# Fitting a minibinder to a greasy groove with a charged rim

How can a small protein cover an oily surface without stranding the charges around it? On this target, a Bacilli protein annotated as a group-specific protein, aromatic and aliphatic side chains line a helical surface bordered by aspartates and glutamates.

The target: MYKELSSGVKISITRSISTSFESYLASIGWDEERFSMEDFIASWQSYFQQNAAWIEKIPSDVLMSTEFHEEMAQKIDEVIAKILNEEPTAKQVETIEALQKGLDTNYTYDCKAEAAYIEQLLKEKQK

The starting 71-residue minibinder: NEIDEEALKKELEYLKKYLSKKEIIKFLDRLIERYGPEGRKRIRRVKKQFIFSYGKEKMIKHLRKIFGEEQ

Co-folded model of the target and the binder:
């Protein structure tokens, strides 16, 4: 089951989840009203079918098992929670403060990943 | 003054038994209005985690479609 997978496979799965989640949220502007779990999972599927070798390293009987699906859902929740609770860096805060003062904007951000999105949004507004 | 994020998360798990997703979001939006900047940040984090993790049964169902045969 998931716990029996190699560390390399587990790391690759985690990175596919985090990359896809952050990319999906950026694509919808971190708008909570636009969020769809189905759309996120579809985006993640598209990502790992094109970019990740880990799917090939898991036996098909494991992939199809109910236990694996439940363990994967738990892992996805854990990765999302970790992303949402990671503090912005001091550099991100300083950069965003300067950009917002110059642009007279007042966007909020509550985690490192959201801060990255807001910083990019603000840099695009300067152009 | 300061919100206890873990206590709030536990309260939301209890409220899921009785309230819809929309009702819980309205509760959180009203709660945010009672706090200053730091408390609002903490409540917003809990709200996001609730929204982005809501519907675990749907997630498992979708994973079954991706990785296994349909029921």
């Amino acid at each position: 089951m998931y716990k029996e997978l190699s560390s390399g496979v587990k790391i690759s799965i985690t990175r596919s989840i985090s990359t896809s989640f952050e990319s999906y949220l950026a694509s919808i502007g971190w708008d909570e009203e636009r969020f769809s779990m189905e759309d996120f999972i579809a985006s993640w599927q598209s990502y790992f079918q094109q970019n990740a070798a880990w799917i090939e390293k898991i036996p098909s009987d494991v992939l199809m098992s109910t236990e694996f699906h439940e363990e994967m859902a738990q892992k996805i929740d854990e990765v999302i929670a970790k992303i949402l609770n990671e503090e912005p860096t001091a550099k991100q805060v300083e950069t965003i403060e300067a950009l917002q003062k110059g642009l007279d904007t007042n966007y909020t951000y509550d985690c490192k990943a959201e801060a990255a999105y807001i910083e990019q949004l603000l840099k695009e507004k300067q152009k | 003054n300061e919100i206890d994020e873990e206590a709030l998360k536990k309260e939301l798990e209890y409220l899921k038994k009785y309230l819809s997703k929309k009702e819980i979001i309205k509760f959180l939006d009203r709660l945010i209005e009672r706090y200053g900047p730091e408390g609002r940040k903490r409540i917003r984090r809990v709200k996001k985690q609730f929204i982005f993790s809501y519907g675990k049964e749907k997630m498992i169902k979708h994973l079954r479609k991706i990785f296994g045969e349909e029921q």

Every structure and binding effect here is a computer prediction, a plausible estimate with no measurement behind it.

The binder's third helix offers basic residues to the acidic rim and sets Phe52 among hydrophobic side chains, while its fourth helix lies along the groove. Each candidate is built from the running best and compared with it.

## Ile25→Val, Arg34→Lys and Ile66→Val

According to the structural model, these substitutions leave binding essentially unaffected. Binder positions 25 and 34, in the second helix, make no lasting target contact before or after. In the fourth helix, Val66 keeps the target's Gln45 and trades Ile41 for Phe48, plausibly an even exchange. The starting design remains the running best.

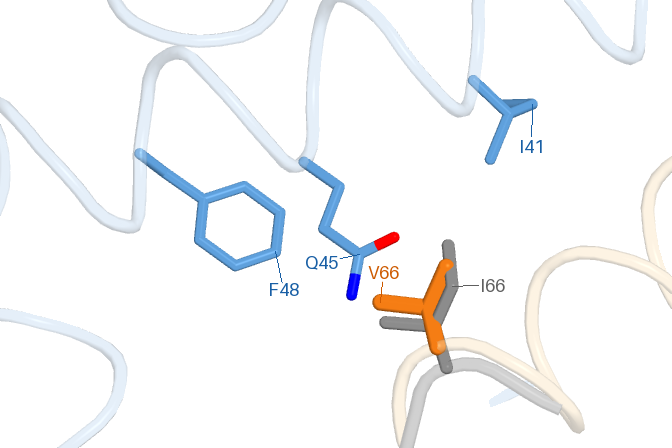
Ile66→Val beside target Ile41, Gln45 and Phe48, with the old side chain gray, the new one orange and target residues blue. In every panel, a dashed line is a polar contact in that particular model; the description keeps to bonds found in a majority of the models.

## Phe67→Val

After Phe67→Val, the predicted affinity is higher. Near the end of the fourth helix, phenylalanine touches the target's Trp44, Phe48, Trp54, Ile55, Leu63 and His69, whereas valine keeps only Ile55 and Leu63. The binder also shifts, bringing its Arg45 against target Leu84 and Asn85. Lost contacts hardly explain a gain, but removing the rigid ring may let the helices settle better. This becomes the running best.

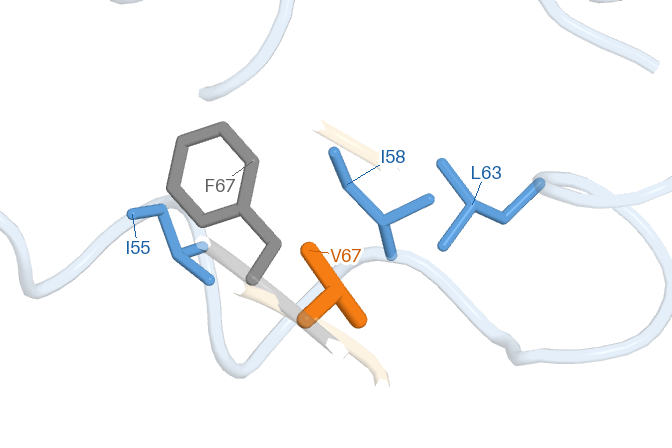
Phe67→Val near target Ile55, Ile58 and Leu63, with the old binder laid onto the new pose.

## Ser53→Thr, Lys56→Arg and His62→Leu

Under these substitutions, the interface is expected to become stronger. Thr53 rests against the target's Asp77 and Ile80, which serine only grazes. Arg56 keeps lysine's salt bridge to target Asp77 and adds a hydrogen bond to Gln74. Leu62 gives up histidine's hydrogen bond to target Gln45 but covers Met37, Glu38 and Ile41. Any of these could help, and all three carry forward.

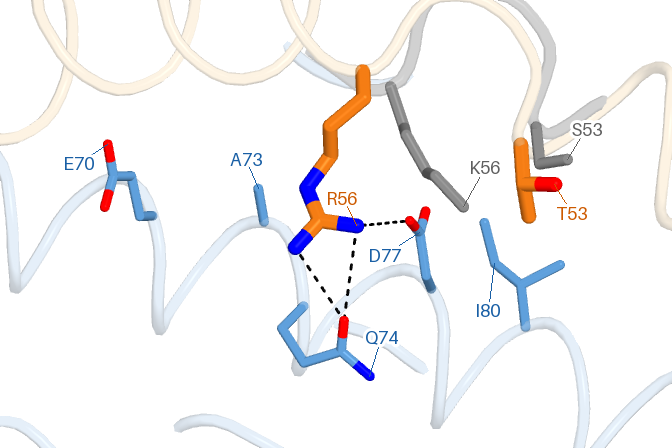
Lys56→Arg and Ser53→Thr near target Gln74, Asp77 and Ile80, with the old binder laid onto the new pose.

## Lys48→Tyr

Compared with the running best, Lys48→Tyr produces looser binding in the model. This third-helix lysine lays its carbon chain against the target's Trp30 and Leu84 and pairs its charge with Asp110 and Glu114. Tyrosine touches only Glu32. A neutral ring apparently cannot do both jobs, and Lys48 stays.

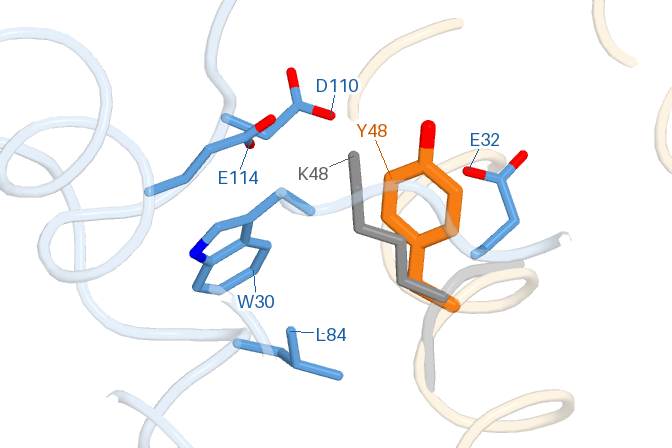
Lys48→Tyr among target Trp30, Glu32, Leu84, Asp110 and Glu114.

## Lys41→Ser and Leu63→Gln

Given these substitutions, computed binding drops. Ser41 replaces a salt bridge to the target's Glu87 with a hydrogen bond to Asp110. Binder Gln63 keeps target Trp44 and gains Ile41, but loses leucine's contacts with Met72, Ala73 and Ile76. A polar amide in this oily stretch is a likely cost, though it is not tested alone. Neither is kept.

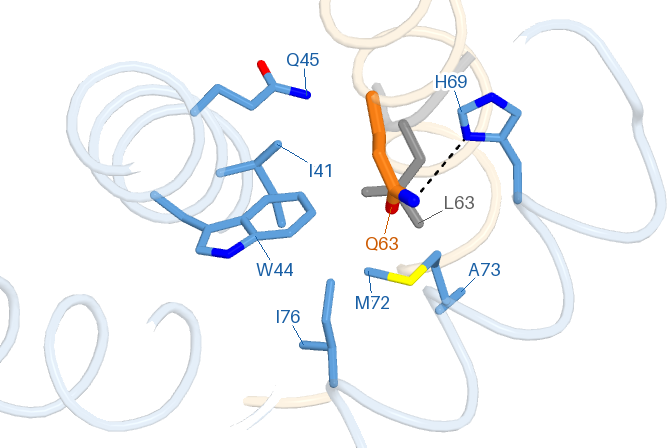
Leu63→Gln near target Ile41, Trp44, Met72, Ala73 and Ile76.

## Gln49→Tyr and Ile66→Val

The predicted consequence of this pair is strengthened binding. Tyr49 loses glutamine's hydrogen bond to the target's Asn85 but offers a broad ring to the same Ala81 and Leu84. Val66 keeps target Ile41 and Gln45 while releasing Trp44 and Phe48, and binder Val67 now reaches Trp44. Val66 has already appeared in a neutral candidate, which hints at tyrosine's contribution without isolating it. Both join the running best.

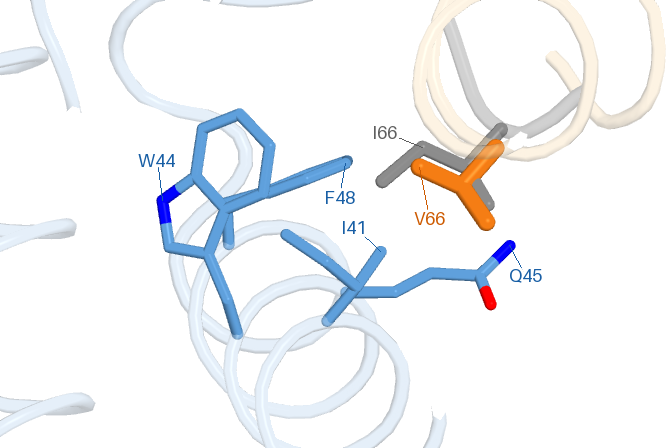
Ile66→Val beside target Ile41, Trp44, Gln45 and Phe48.

## Phe52→Val and Thr53→Asn

The model indicates that these substitutions sharply decrease binding. Phe52 fills a pocket formed by the target's Phe21, Leu25, Glu32, Phe35, Ile80 and Leu84, of which valine reaches only Phe35 and Ile80. Asn53 loses target Ile80 and merely brushes Asp77. Together they probably leave too much hydrophobic surface uncovered, and both are discarded.

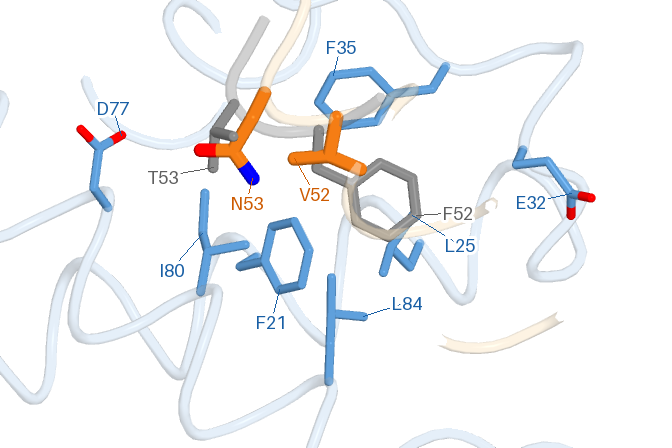
Phe52→Val and Thr53→Asn near target Phe21, Leu25, Phe35, Asp77, Ile80 and Leu84.

## Lys41→Ile and Met59→Leu

After these substitutions, the modelled affinity is about the same. Leu59 matches methionine's contacts with the target's Met37, Ile41, Ala73 and Ile76. Ile41 on the binder still touches target Asp110 but cannot pair with Glu87. That salt bridge therefore looks dispensable, pointing further toward Gln63 in the earlier loss. The running best is unchanged.

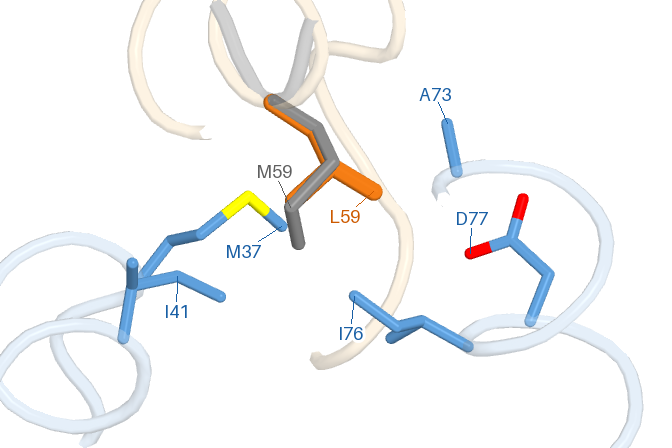
Met59→Leu among target Met37, Ile41, Ala73 and Ile76.

## Gly55→Trp

Under Gly55→Trp, the predicted interface becomes weaker. Glycine, in the loop between the third and fourth helices, only skims the target's Met37, and tryptophan finds no stable partner. Contacts say little here, though the turn may need backbone angles that suit glycine. Gly55 stays.

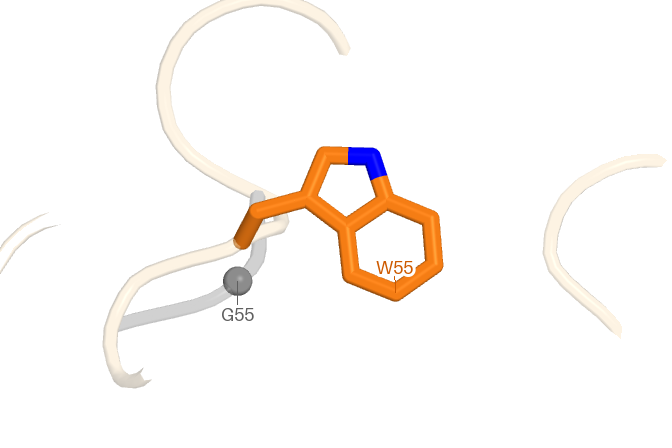
Gly55→Trp, with no target residue close enough to be drawn.

## Gln71→Met

Against the running best, Gln71→Met gives roughly equivalent computed binding. The binder's terminal glutamine touches the target's Ile55, while methionine makes no persistent contact. A mobile chain end probably contributes little either way, and the substitution is set aside.

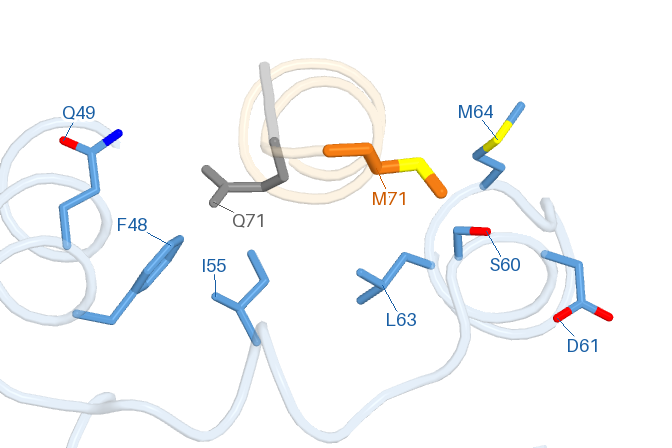
Gln71→Met near target Phe48, Ile55, Leu63 and Met64.

## Arg45→Lys

Given Arg45→Lys, predicted binding stays roughly level. Both third-helix residues form a salt bridge with the target's Glu87. Lysine exchanges arginine's hydrogen bond to the Asp110 backbone for one to Asn85, so this rim appears to accept either cation. Arg45 is retained.

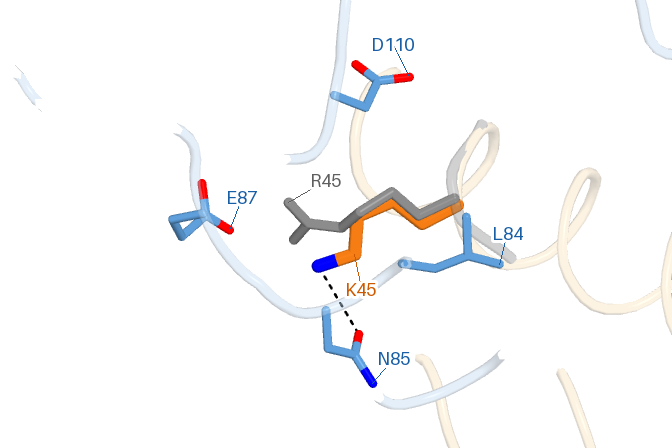
Arg45→Lys beside target Leu84, Asn85, Glu87 and Asp110.

## Arg56→Leu and Val66→Ala

The expected consequence of this pair is weakened binding. Leu56 forfeits arginine's bonds to the target's Gln74 and Asp77 and scarcely reaches Ala73. Ala66 still touches target Gln45, adding a backbone hydrogen bond, but loses Ile41. Either the missing charge or the reduced hydrophobic cover could be responsible, and neither substitution carries forward.

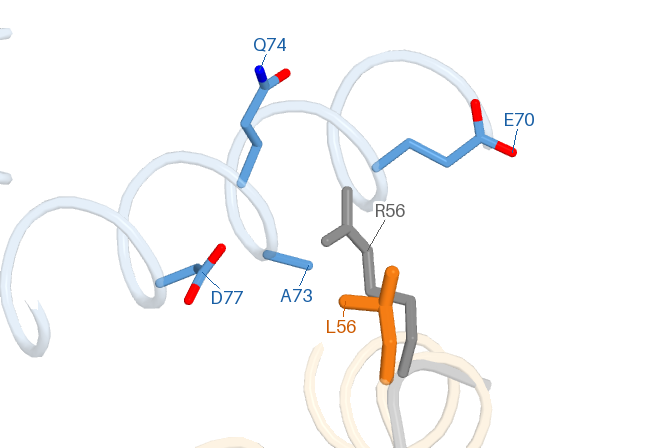
Arg56→Leu near target Ala73, Gln74 and Asp77.

## Phe52→Leu, Leu63→Phe and Arg64→Phe

According to the model, this trio greatly decreases binding. Leu52 retains most of its pocket, but the binder shifts. Its Phe63 leaves the target's Met72, Ala73 and Ile76 for Ile41, Gln45 and Phe48. Phe64, replacing an arginine that touches only target His69, spreads across an aromatic patch including Trp44, Trp54 and Phe68. The new rings may pull the helix out of register, as binder Arg45 also loses its hold on target Asp110. None is kept.

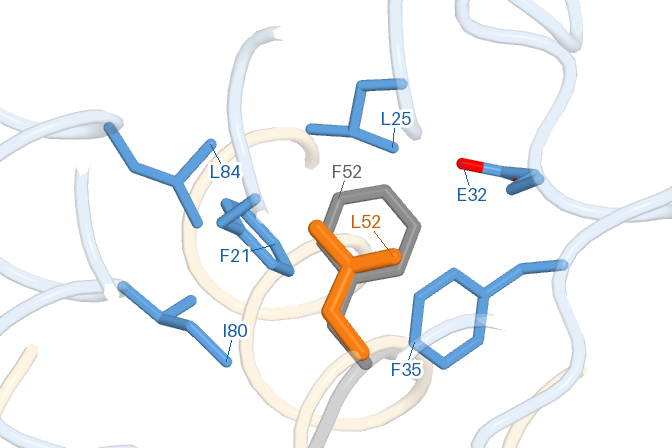
Phe52→Leu among target Phe21, Leu25, Phe35, Ile80 and Leu84.

## Val67→Leu

After Val67→Leu, the predicted affinity is much the same. Valine touches the target's Trp44, Leu63 and Phe68, while leucine reaches Phe48, Trp54, Phe68, His69 and Met72. Meanwhile, binder Glu70 and Gln71 lose their links to target Gln45 and Ile55, perhaps cancelling any benefit. Either aliphatic residue seems to fit, and Val67 stays.

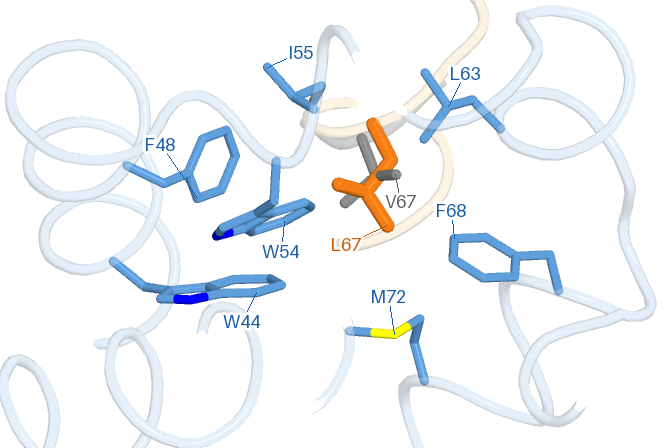
Val67→Leu near target Trp44, Phe48, Trp54, Leu63, Phe68 and Met72.

## Glu5→Ile and Tyr49→Phe

Under these substitutions, the modelled interface is neither clearly stronger nor weaker. Glu5, in the first helix, hardly reaches the target's Asn85, and isoleucine makes no lasting contact. Phe49 keeps target Ala81 and Leu84 and adds Asp77 and Ile80, suggesting that tyrosine's hydroxyl is optional. The running best stands.

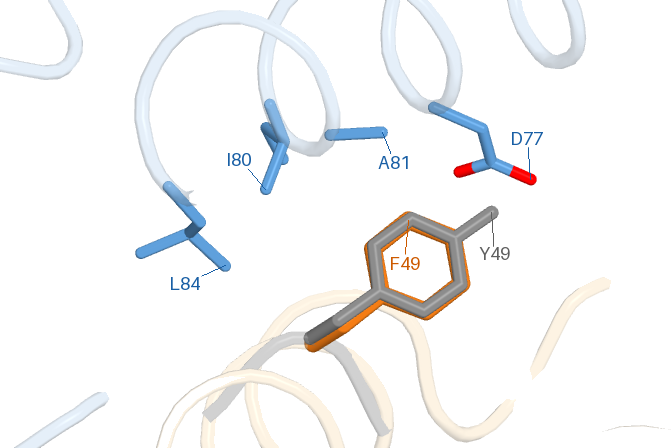
Tyr49→Phe against target Asp77, Ile80, Ala81 and Leu84.

## Phe52→Thr, Arg56→Thr and Gly68→Asp

Compared with the running best, these substitutions produce far looser predicted binding. Thr52 reaches only the target's Phe21 and Phe35, and Thr56 loses the bonds to Gln74 and Asp77. Asp68, like glycine, makes only glancing contact around target Met64. An underfilled pocket and a lost salt bridge plausibly compound each other, and all three are discarded.

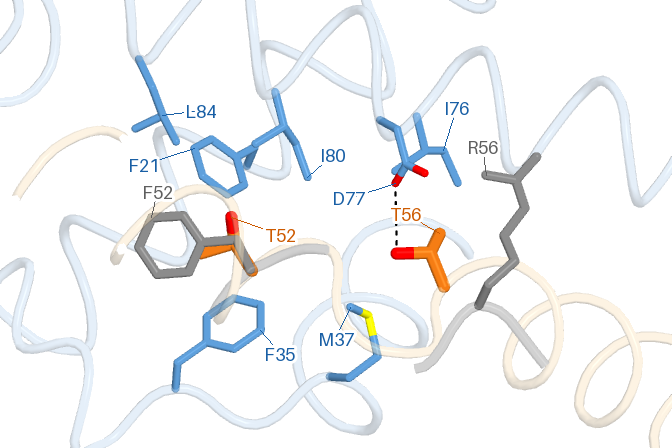
Phe52→Thr and Arg56→Thr near target Phe21, Phe35, Asp77, Ile80 and Leu84.

## Lys47→Asn, Arg64→Tyr and Gly68→Met

Given these substitutions, computed binding drops steeply. Asn47 loses lysine's salt bridge to the target's Glu32. Tyr64 touches target His69 as arginine does, and Met68 makes firmer contact with target Met64 than glycine. Binder Met59 and Leu63 each lose a partner, so the fourth helix may sit less well, but the contacts do not fully explain so large a fall. None carries forward.

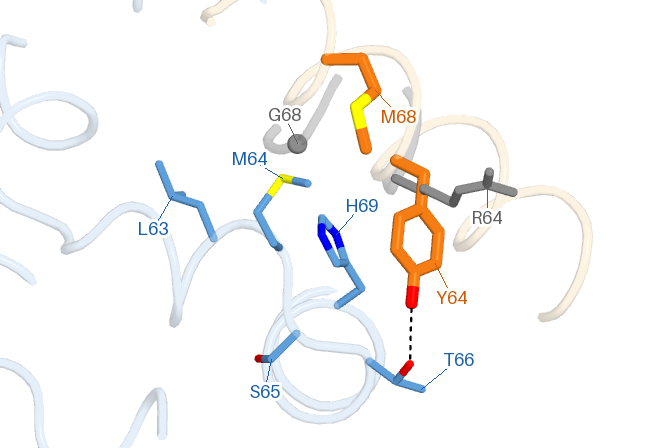
Arg64→Tyr and Gly68→Met near target Leu63, Met64 and His69.

## What this target wants

The best design overall combines Gln49→Tyr, Ser53→Thr, Lys56→Arg, His62→Leu, Ile66→Val and Phe67→Val. It has a confidently modelled interface and is predicted to bind far better than the start.

Its sequence: NEIDEEALKKELEYLKKYLSKKEIIKFLDRLIERYGPEGRKRIRRVKKYFIFTYGREKMIKLLRKVVGEEQ

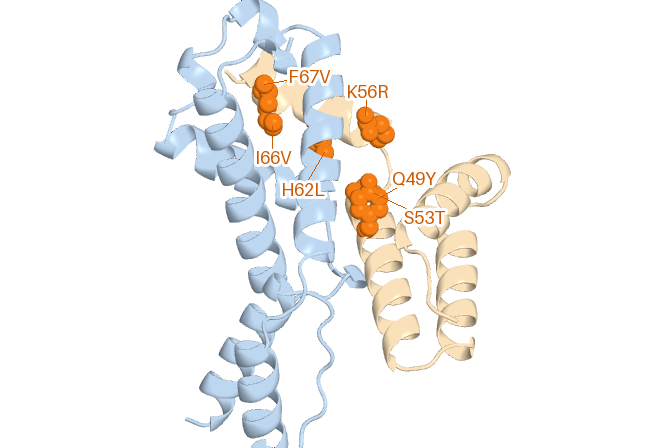
The whole final complex, with the target pale blue, the binder pale orange and side chains that differ from the start as orange spheres.

The predictions favor a hydrophobic core with aromatic residues on the binder's third helix: Phe52 in the pocket around target Phe21 and Phe35, and tyrosine or phenylalanine at 49, with Thr53 alongside. On the fourth helix they favor aliphatic residues: methionine or leucine at 59, leucine at 62 and 63, valine at 66, and valine or leucine at 67.

Facing the acidic rim, they favor the binder's Lys48, Arg56 and either cation at 45, with Lys47 worth keeping. Binder positions 41 and 71 look more forgiving.

They argue against tyrosine at 48, tryptophan in place of Gly55 and phenylalanine at 67. On the less direct evidence of combined substitutions, they also discourage shrinking Phe52, removing the charge at 56, making 63 polar, or adding rings at 63 and 64.